# Reading a minibinder's interface with a MIP18 family-like protein

The surface covered by this binder centred on an exposed helix, where acidic side chains bordered a nonpolar patch, and extended onto a neighbouring strand. It belonged to a MIP18 family-like domain-containing protein from Actinomycetes. All structures and binding outcomes here are predictions, with no affinity measurements behind them.

Target sequence: MTENNPTDNVQRQRPENQTPEREALAFDVLEYMHDVIDPELGINVVDLGLVYDVWVEDRDGEDVAVINMTLTSPACPLTDVIEDQTQAALVGNGIVDKMDLEWVWLPPWGHHMITEDGREQLRALGFAV

Starting minibinder, 63 residues: RRERAFLFFEYALKRLRRRYGPREPREFLAERVLQYYYYFYGDDDPDGIFSISIFVYLYLLRQ

Predicted starting complex, target first:
Amino acid sequence: MTENNPTDNVQRQRPENQTPEREALAFDVLEYMHDVIDPELGINVVDLGLVYDVWVEDRDGEDVAVINMTLTSPACPLTDVIEDQTQAALVGNGIVDKMDLEWVWLPPWGHHMITEDGREQLRALGFAV
Amino acid sequence: RRERAFLFFEYALKRLRRRYGPREPREFLAERVLQYYYYFYGDDDPDGIFSISIFVYLYLLRQ
Repeated sequence: MTENNPTDNVQRQRPENQTPEREALAFDVLEYMHDVIDPELGINVVDLGLVYDVWVEDRDGEDVAVINMTLTSPACPLTDVIEDQTQAALVGNGIVDKMDLEWVWLPPWGHHMITEDGREQLRALGFAV
Repeated sequence: RRERAFLFFEYALKRLRRRYGPREPREFLAERVLQYYYYFYGDDDPDGIFSISIFVYLYLLRQ
């Protein structure tokens, strides 16, 4: 009840003290996020550094994957496409019962967030990364 | 505490094996777990990164 408790409305904070099983499920979620593709670049969102965090919550007896994700261009209207792909990758493959993709803007995305595999793919497309 | 890190390593390997199937080499799975641990905890848990690296090394030595 102190000032704005950071966990009282699921403000992109991963729960403390998760079981090893729950943490491993969150890693499984991240693995399946490699199936989610930025439709303009053709590169998965994890290799582009767009996935800031993932975890799994129990909501009413269901496993809900929470994903904190950003965009490289805030003017680009790709949220619906990415959300649909994420639903298919996680819920459609039976990894979790539901997903809750939260769009976040801090910290601001930068090139340092791109994985080496993502850099190789971007270089093949002609970007200086 | 140490037991938690080892249990996490085993659970993560089990889930990766399920996704990639029985033919995927142990090296790929173990390195993937290390990559994920670094992705989430790298700068915040250097001791954990070291522990997982050792688990990977020992896992690969035993085949």

At the outset, binder helix 1 ran along the target from Pro20 to Asp35, while helix 2 covered target Phe27 and Leu30. Each variant was built on and compared with the best design so far, called the template. All substitutions refer to the binder.

## 1. p.Arg19Glu + p.Tyr39His

This pair was predicted to diminish binding. On binder helix 1, Arg19 had formed salt bridges with target Glu31 and Asp35; on helix 2, Tyr39 had hydrogen-bonded to the target's Val51 backbone. The variant could not be placed reliably. Repulsion between glutamate and the acidic patch was plausible, but inseparable from the histidine's effect.

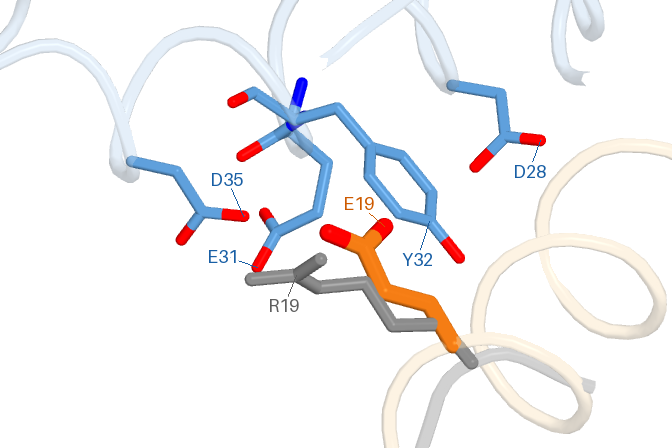
Overlay of p.Arg19Glu on the template's pose near target Glu31 and Asp35, with the old side chain gray, the new one orange and target residues blue. These views use one predicted model apiece and draw its polar contacts as dashes; the text counts only contacts that most of the models share.

## 2. p.Phe8Met + p.Leu16His

Predicted binding diminished with these helix 1 substitutions. Binder Phe8 had nestled among target Pro20, Glu23, Ala24 and Phe27, while binder Leu16 rested against target Glu31. No dependable complex emerged, so poorer packing at either position remained an inference.

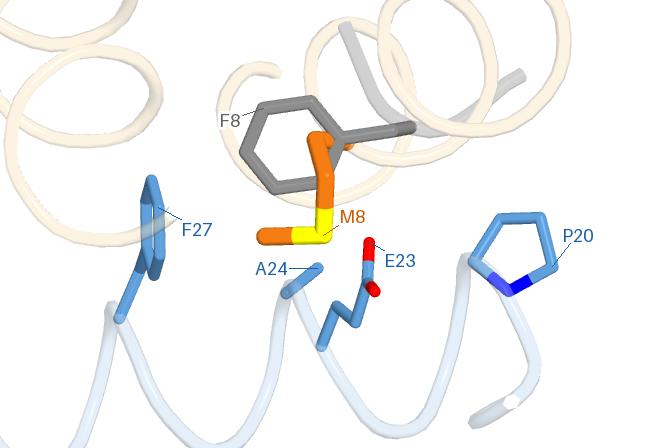
The p.Phe8Met substitution, overlaid on the template's pose among target Pro20, Glu23, Ala24 and Phe27.

## 3. p.Tyr20Arg

On its own, p.Tyr20Arg was predicted to diminish binding. The helix 1 tyrosine had touched and hydrogen-bonded to target Glu31. Arginine might seem a natural partner for that acid, yet the variant's placement was uncertain. Perhaps it crowded binder Arg19 and Arg32, which already paired with the same glutamate.

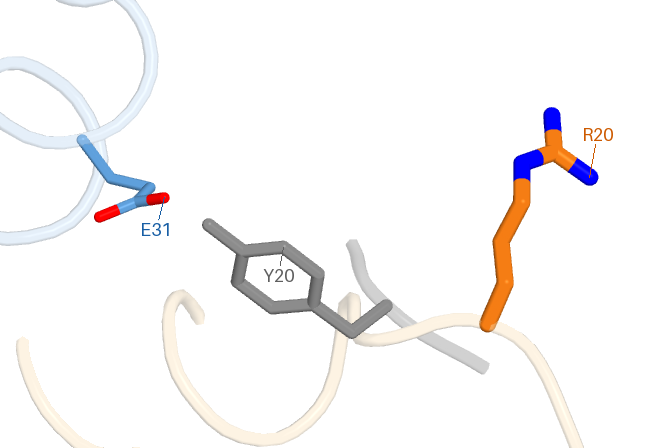
The p.Tyr20Arg substitution beside target Glu31, superimposed on the template's pose.

## 4. p.Arg4Glu + p.Val33Leu

Together these were predicted to boost binding greatly, and the variant became the template. Binder Val33, on helix 2, had only grazed target Phe27, whereas the longer leucine packed against it. Binder Ala12 and Leu16 also gained contact with that ring. On helix 1, Glu4 stayed against target Pro20 but lacked arginine's hydrogen bond to the target's Gln18 backbone.

Elsewhere, binder Arg19 gained a hydrogen bond to the backbone of target Glu31, while binder Tyr36 lost its bond to that residue. Better burial of the target's phenylalanine was a reasonable explanation, although neither substitution was tested alone.

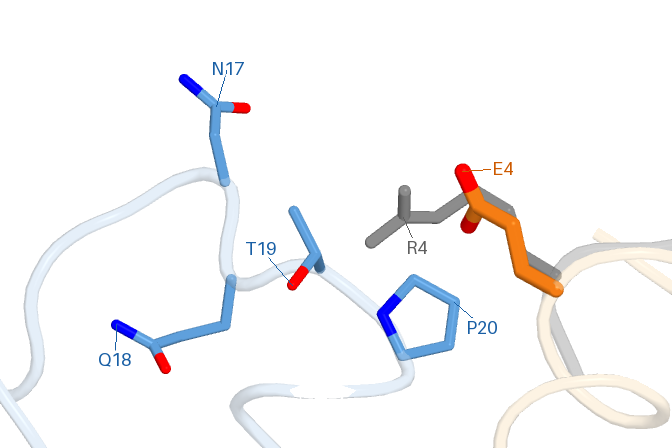
The p.Arg4Glu substitution near target Gln18, Thr19 and Pro20.

## 5. p.Phe40Arg

This single substitution was predicted to boost binding and was carried forward. In the template, Phe40 on binder helix 2 had lain against target Leu30 and Asp53. Arginine instead formed salt bridges with target Glu23 and Asp53 and hydrogen-bonded to the target's Val54 backbone. Linking helix and strand in this way apparently outweighed the nearby positive charge of target Arg14.

The neighbours adjusted too. Binder Tyr36 reached target Glu23, and binder Tyr39 exchanged contacts with target Val46 and Thr115 for a hydrogen bond to the Asp53 backbone.

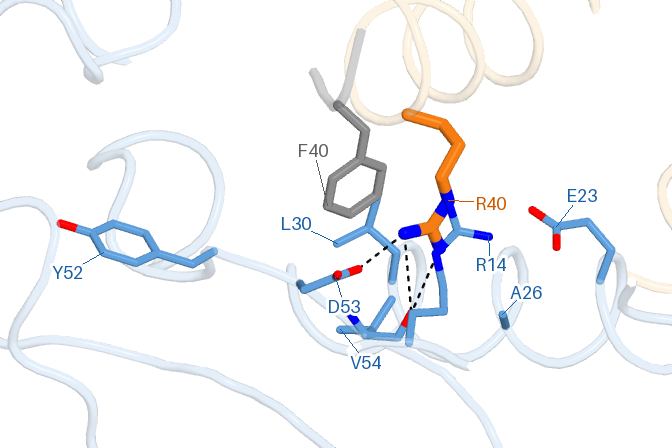
The p.Phe40Arg substitution among target Arg14, Glu23, Asp53 and Val54.

## 6. p.Arg15Trp

With p.Arg15Trp, predicted binding diminished sharply. The helix 1 arginine had made a salt bridge with target Asp28, and the variant had no trustworthy bound arrangement. Tryptophan is bulky and uncharged, so loss of the ion pair, perhaps with a poor fit, was the likely cause.

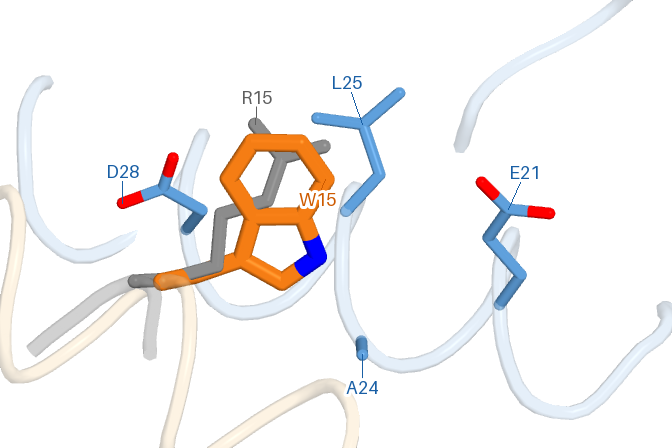
The p.Arg15Trp substitution near target Ala24, Leu25 and Asp28.

## 7. p.Tyr39Trp + p.Arg62Ser

These substitutions left predicted binding essentially unchanged, and the template stayed. Binder Trp39 spread over target Leu30, Val51 and Asp53, but binder Arg40 lost its bonds to target Asp53 and Val54. The gain and loss may have cancelled. Binder position 62, in a loop, made no lasting target contact in either form.

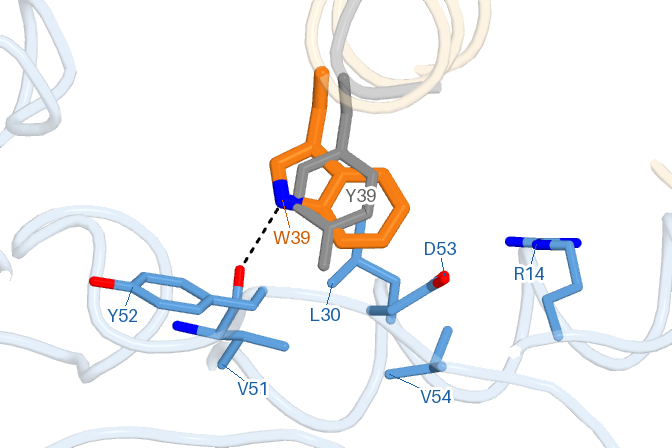
The p.Tyr39Trp substitution beside target Leu30, Val51 and Asp53.

## 8. p.Arg32Met + p.Leu33Ser

Changing these helix 2 neighbours was predicted to diminish binding greatly. Binder Arg32 had paired with target Glu31 and hydrogen-bonded to target His34, while binder Leu33 covered target Phe27. The new contacts could not be established. Removing a charge and a nonpolar contact together left either loss a possible cause.

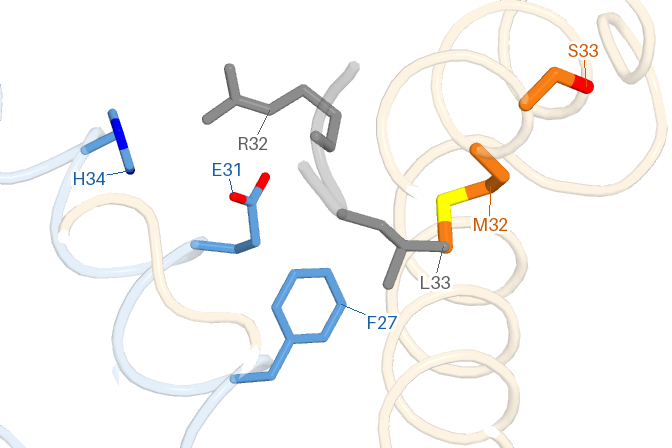
Overlay of p.Arg32Met + p.Leu33Ser on the template's pose, with target Phe27, Glu31 and His34.

## 9. p.Arg19Tyr + p.Arg40Lys

Binding was predicted to diminish steeply with this pair. Binder Arg19 had paired with target Asp35, and binder Arg40 with target Glu23 and Asp53. Tyrosine removed a charge, while lysine kept one but lacked arginine's broad hydrogen-bonding group. Either could have mattered, and no reliable complex was available to distinguish them.

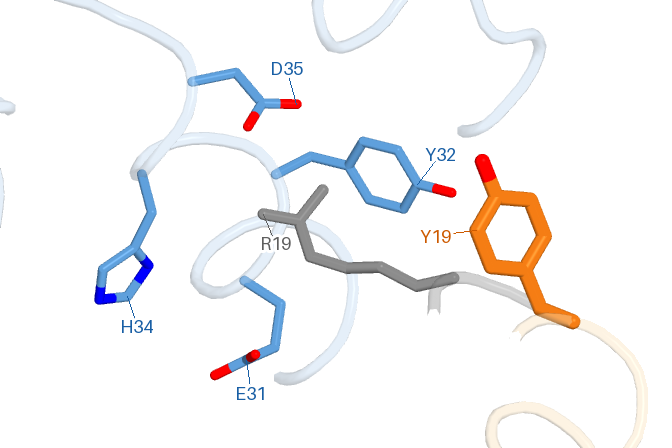
The p.Arg19Tyr substitution, laid over the template's pose near target Glu31, Tyr32 and Asp35.

## 10. p.Arg15Lys + p.Tyr41Asn

This combination was predicted to diminish binding severely. Binder Lys15 still touched target Asp28 but did not reproduce arginine's salt bridge, suggesting that geometry mattered as well as charge. Neither residue at binder position 41 had a steady target contact, though asparagine could have destabilized helix 2.

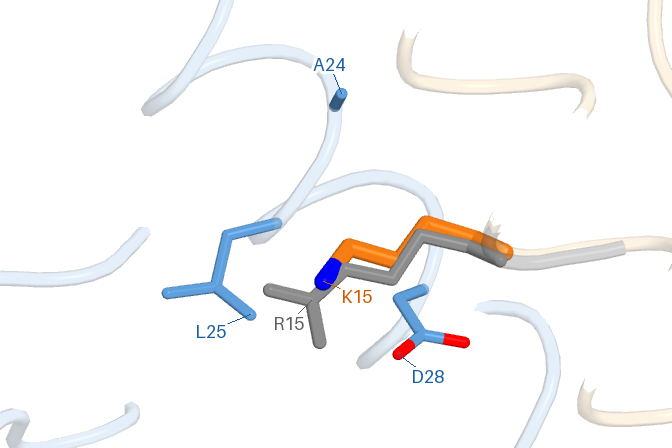
The p.Arg15Lys substitution with target Ala24, Leu25 and Asp28.

## 11. p.Leu7Glu + p.Tyr39Trp

Predicted binding held about level, so neither substitution was kept. On binder helix 1, Glu7 touched target Pro20 as leucine had. Binder Trp39 again added packing against target Val51 and Asp53, while binder Arg40 again lost its bonds to target Asp53 and Val54, consistent with the trade in variant 7.

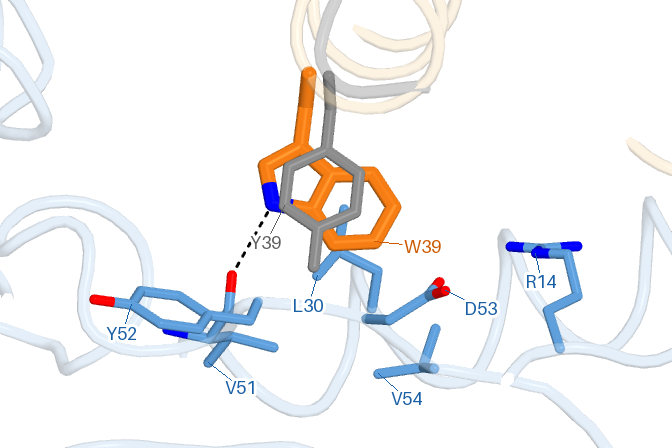
The p.Tyr39Trp substitution near target Leu30, Val51, Asp53 and Val54.

## 12. p.Phe8Ile + p.Arg40Val

These substitutions greatly diminished predicted binding. They removed the binder's ring beside target Ala24 and Phe27 and its charged link to target Glu23 and Asp53, and the resulting placement was unreliable. Both replacements are shorter and branch near the backbone, so they may have lacked reach or suited their helices less well.

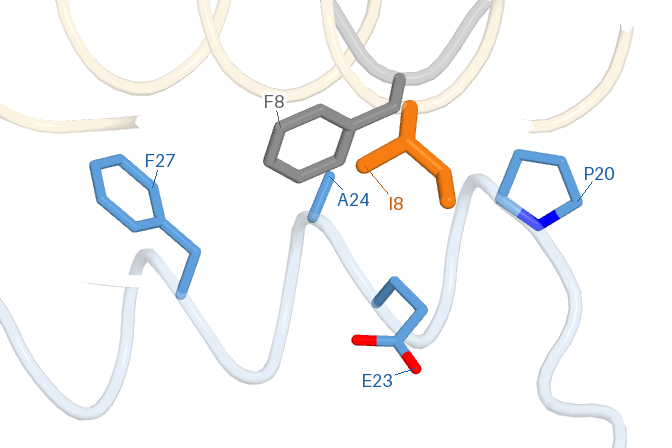
The p.Phe8Ile substitution among target Pro20, Glu23, Ala24 and Phe27.

## 13. p.Glu4Ile + p.Tyr39Lys

The prediction for this pair was diminished binding. Binder Ile4 preserved contact with target Pro20, but binder Lys39 only brushed target Val51, giving up tyrosine's backbone hydrogen bonds and its packing against target Leu30. Binder Leu33 also left target Phe27, and binder Arg40 lost its bond to target Val54. These losses pointed toward position 39 without isolating it.

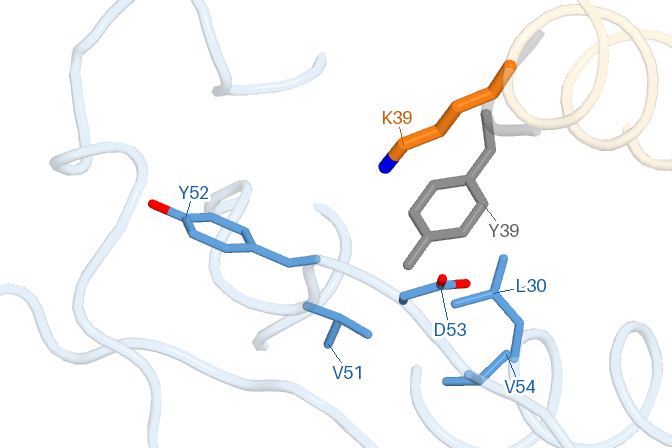
The p.Tyr39Lys substitution beside target Leu30, Val51 and Asp53.

## 14. p.Leu33Ile + p.Tyr39Trp

This pairing was predicted to boost binding, and both substitutions entered the template. Binder Ile33 maintained contact with target Phe27, while binder Trp39 traded tyrosine's backbone hydrogen bonds for broad packing across target Leu30, Val51, Tyr52 and Asp53. Binder Tyr41 gained packing and a hydrogen bond with target Glu23.

Unlike in variants 7 and 11, binder Arg40 kept its bonds. Isoleucine may have let helix 2 accommodate both large side chains, but the result supported only the combination.

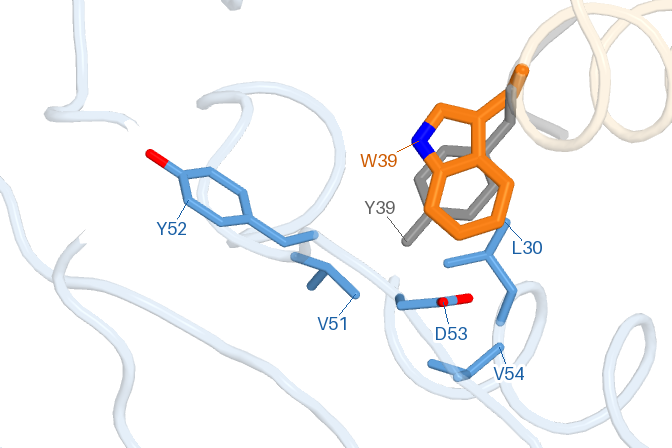
The p.Tyr39Trp substitution with target Leu30, Val51, Tyr52 and Asp53.

## 15. p.Ile52Leu

No appreciable change in binding was predicted for p.Ile52Leu, and it was not retained. This position on binder helix 3 had no persistent target contact before or after, which fitted a neutral exchange of similar side chains.

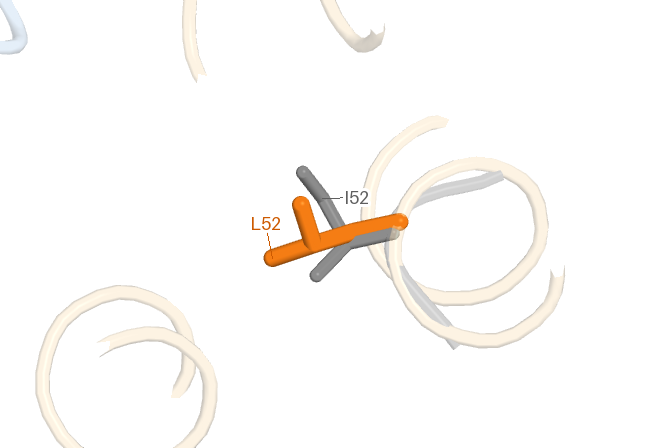
The p.Ile52Leu substitution, with no target residue near enough to draw.

## 16. p.Arg15Tyr + p.Arg26Asp

Replacing these arginines was predicted to diminish binding. Binder Tyr15 lay against target Ala24, Leu25 and Asp28 but could not form the former salt bridge. Binder Arg18 took up pairing with that aspartate, perhaps in partial compensation, while binder Tyr11 lost contact with target Pro20. Position 26 on binder helix 2 remained without a steady target contact, although an indirect effect was possible.

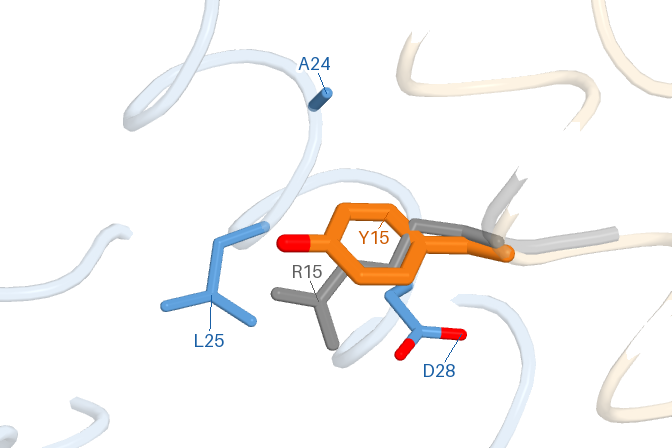
The p.Arg15Tyr substitution near target Ala24, Leu25 and Asp28.

## 17. p.Tyr11Gly + p.Arg40Asp

Greatly diminished binding was predicted for this variant. Binder Tyr11, on helix 1, had covered target Pro20, Glu21 and Ala24; glycine removed that surface and may have loosened the helix. Binder Asp40 would probably have repelled target Glu23 and Asp53. Without a credible bound structure, both explanations remained tentative.

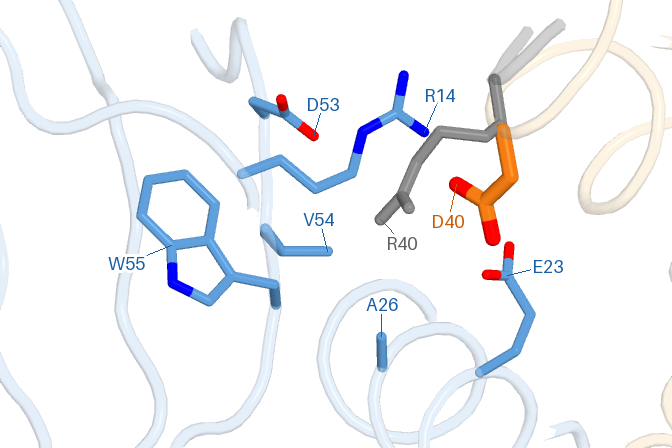
Overlay of p.Arg40Asp on the template's pose near target Arg14, Glu23, Asp53 and Val54.

## The final design and what the target favored

Variant 14 was the best overall. It carried p.Arg4Glu + p.Val33Ile + p.Tyr39Trp + p.Phe40Arg relative to the start, a set predicted to boost binding greatly, and its interface was modelled with confidence.

Final sequence: RREEAFLFFEYALKRLRRRYGPREPREFLAERILQYYYWRYGDDDPDGIFSISIFVYLYLLRQ

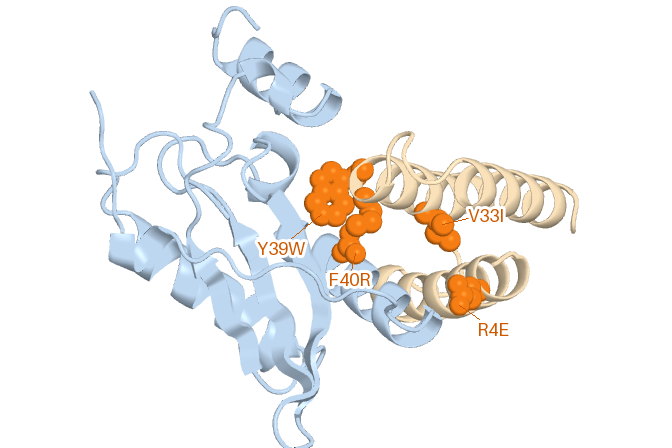
The final complex, with the target pale blue, the binder pale orange and side chains that differ from the start as orange spheres.

The predictions favored nonpolar cover around target Phe27, supplied by binder Phe8, Ala12, Leu16, Tyr36 and leucine or isoleucine at position 33. They also favored aromatic side chains at binder position 11, near target Pro20, and position 39, beside the strand. Tryptophan at 39 accompanied a gain only when binder Arg40 kept its bonds.

Around this centre, they favored binder arginines facing target acids: Arg15 with Asp28, Arg19 with Asp35, Arg32 with Glu31, and Arg40 with Glu23 and Asp53. Single substitutions gave the clearest support to binder Arg15, Tyr20 and Arg40; evidence for the others came from paired changes or contacts alone.

The predictions argued against replacing those arginines, even with lysine, and against small or polar residues in the nonpolar centre. Extra positive charge was not favored everywhere, however: at binder position 20, a hydrogen-bonding tyrosine suited the target better than another arginine.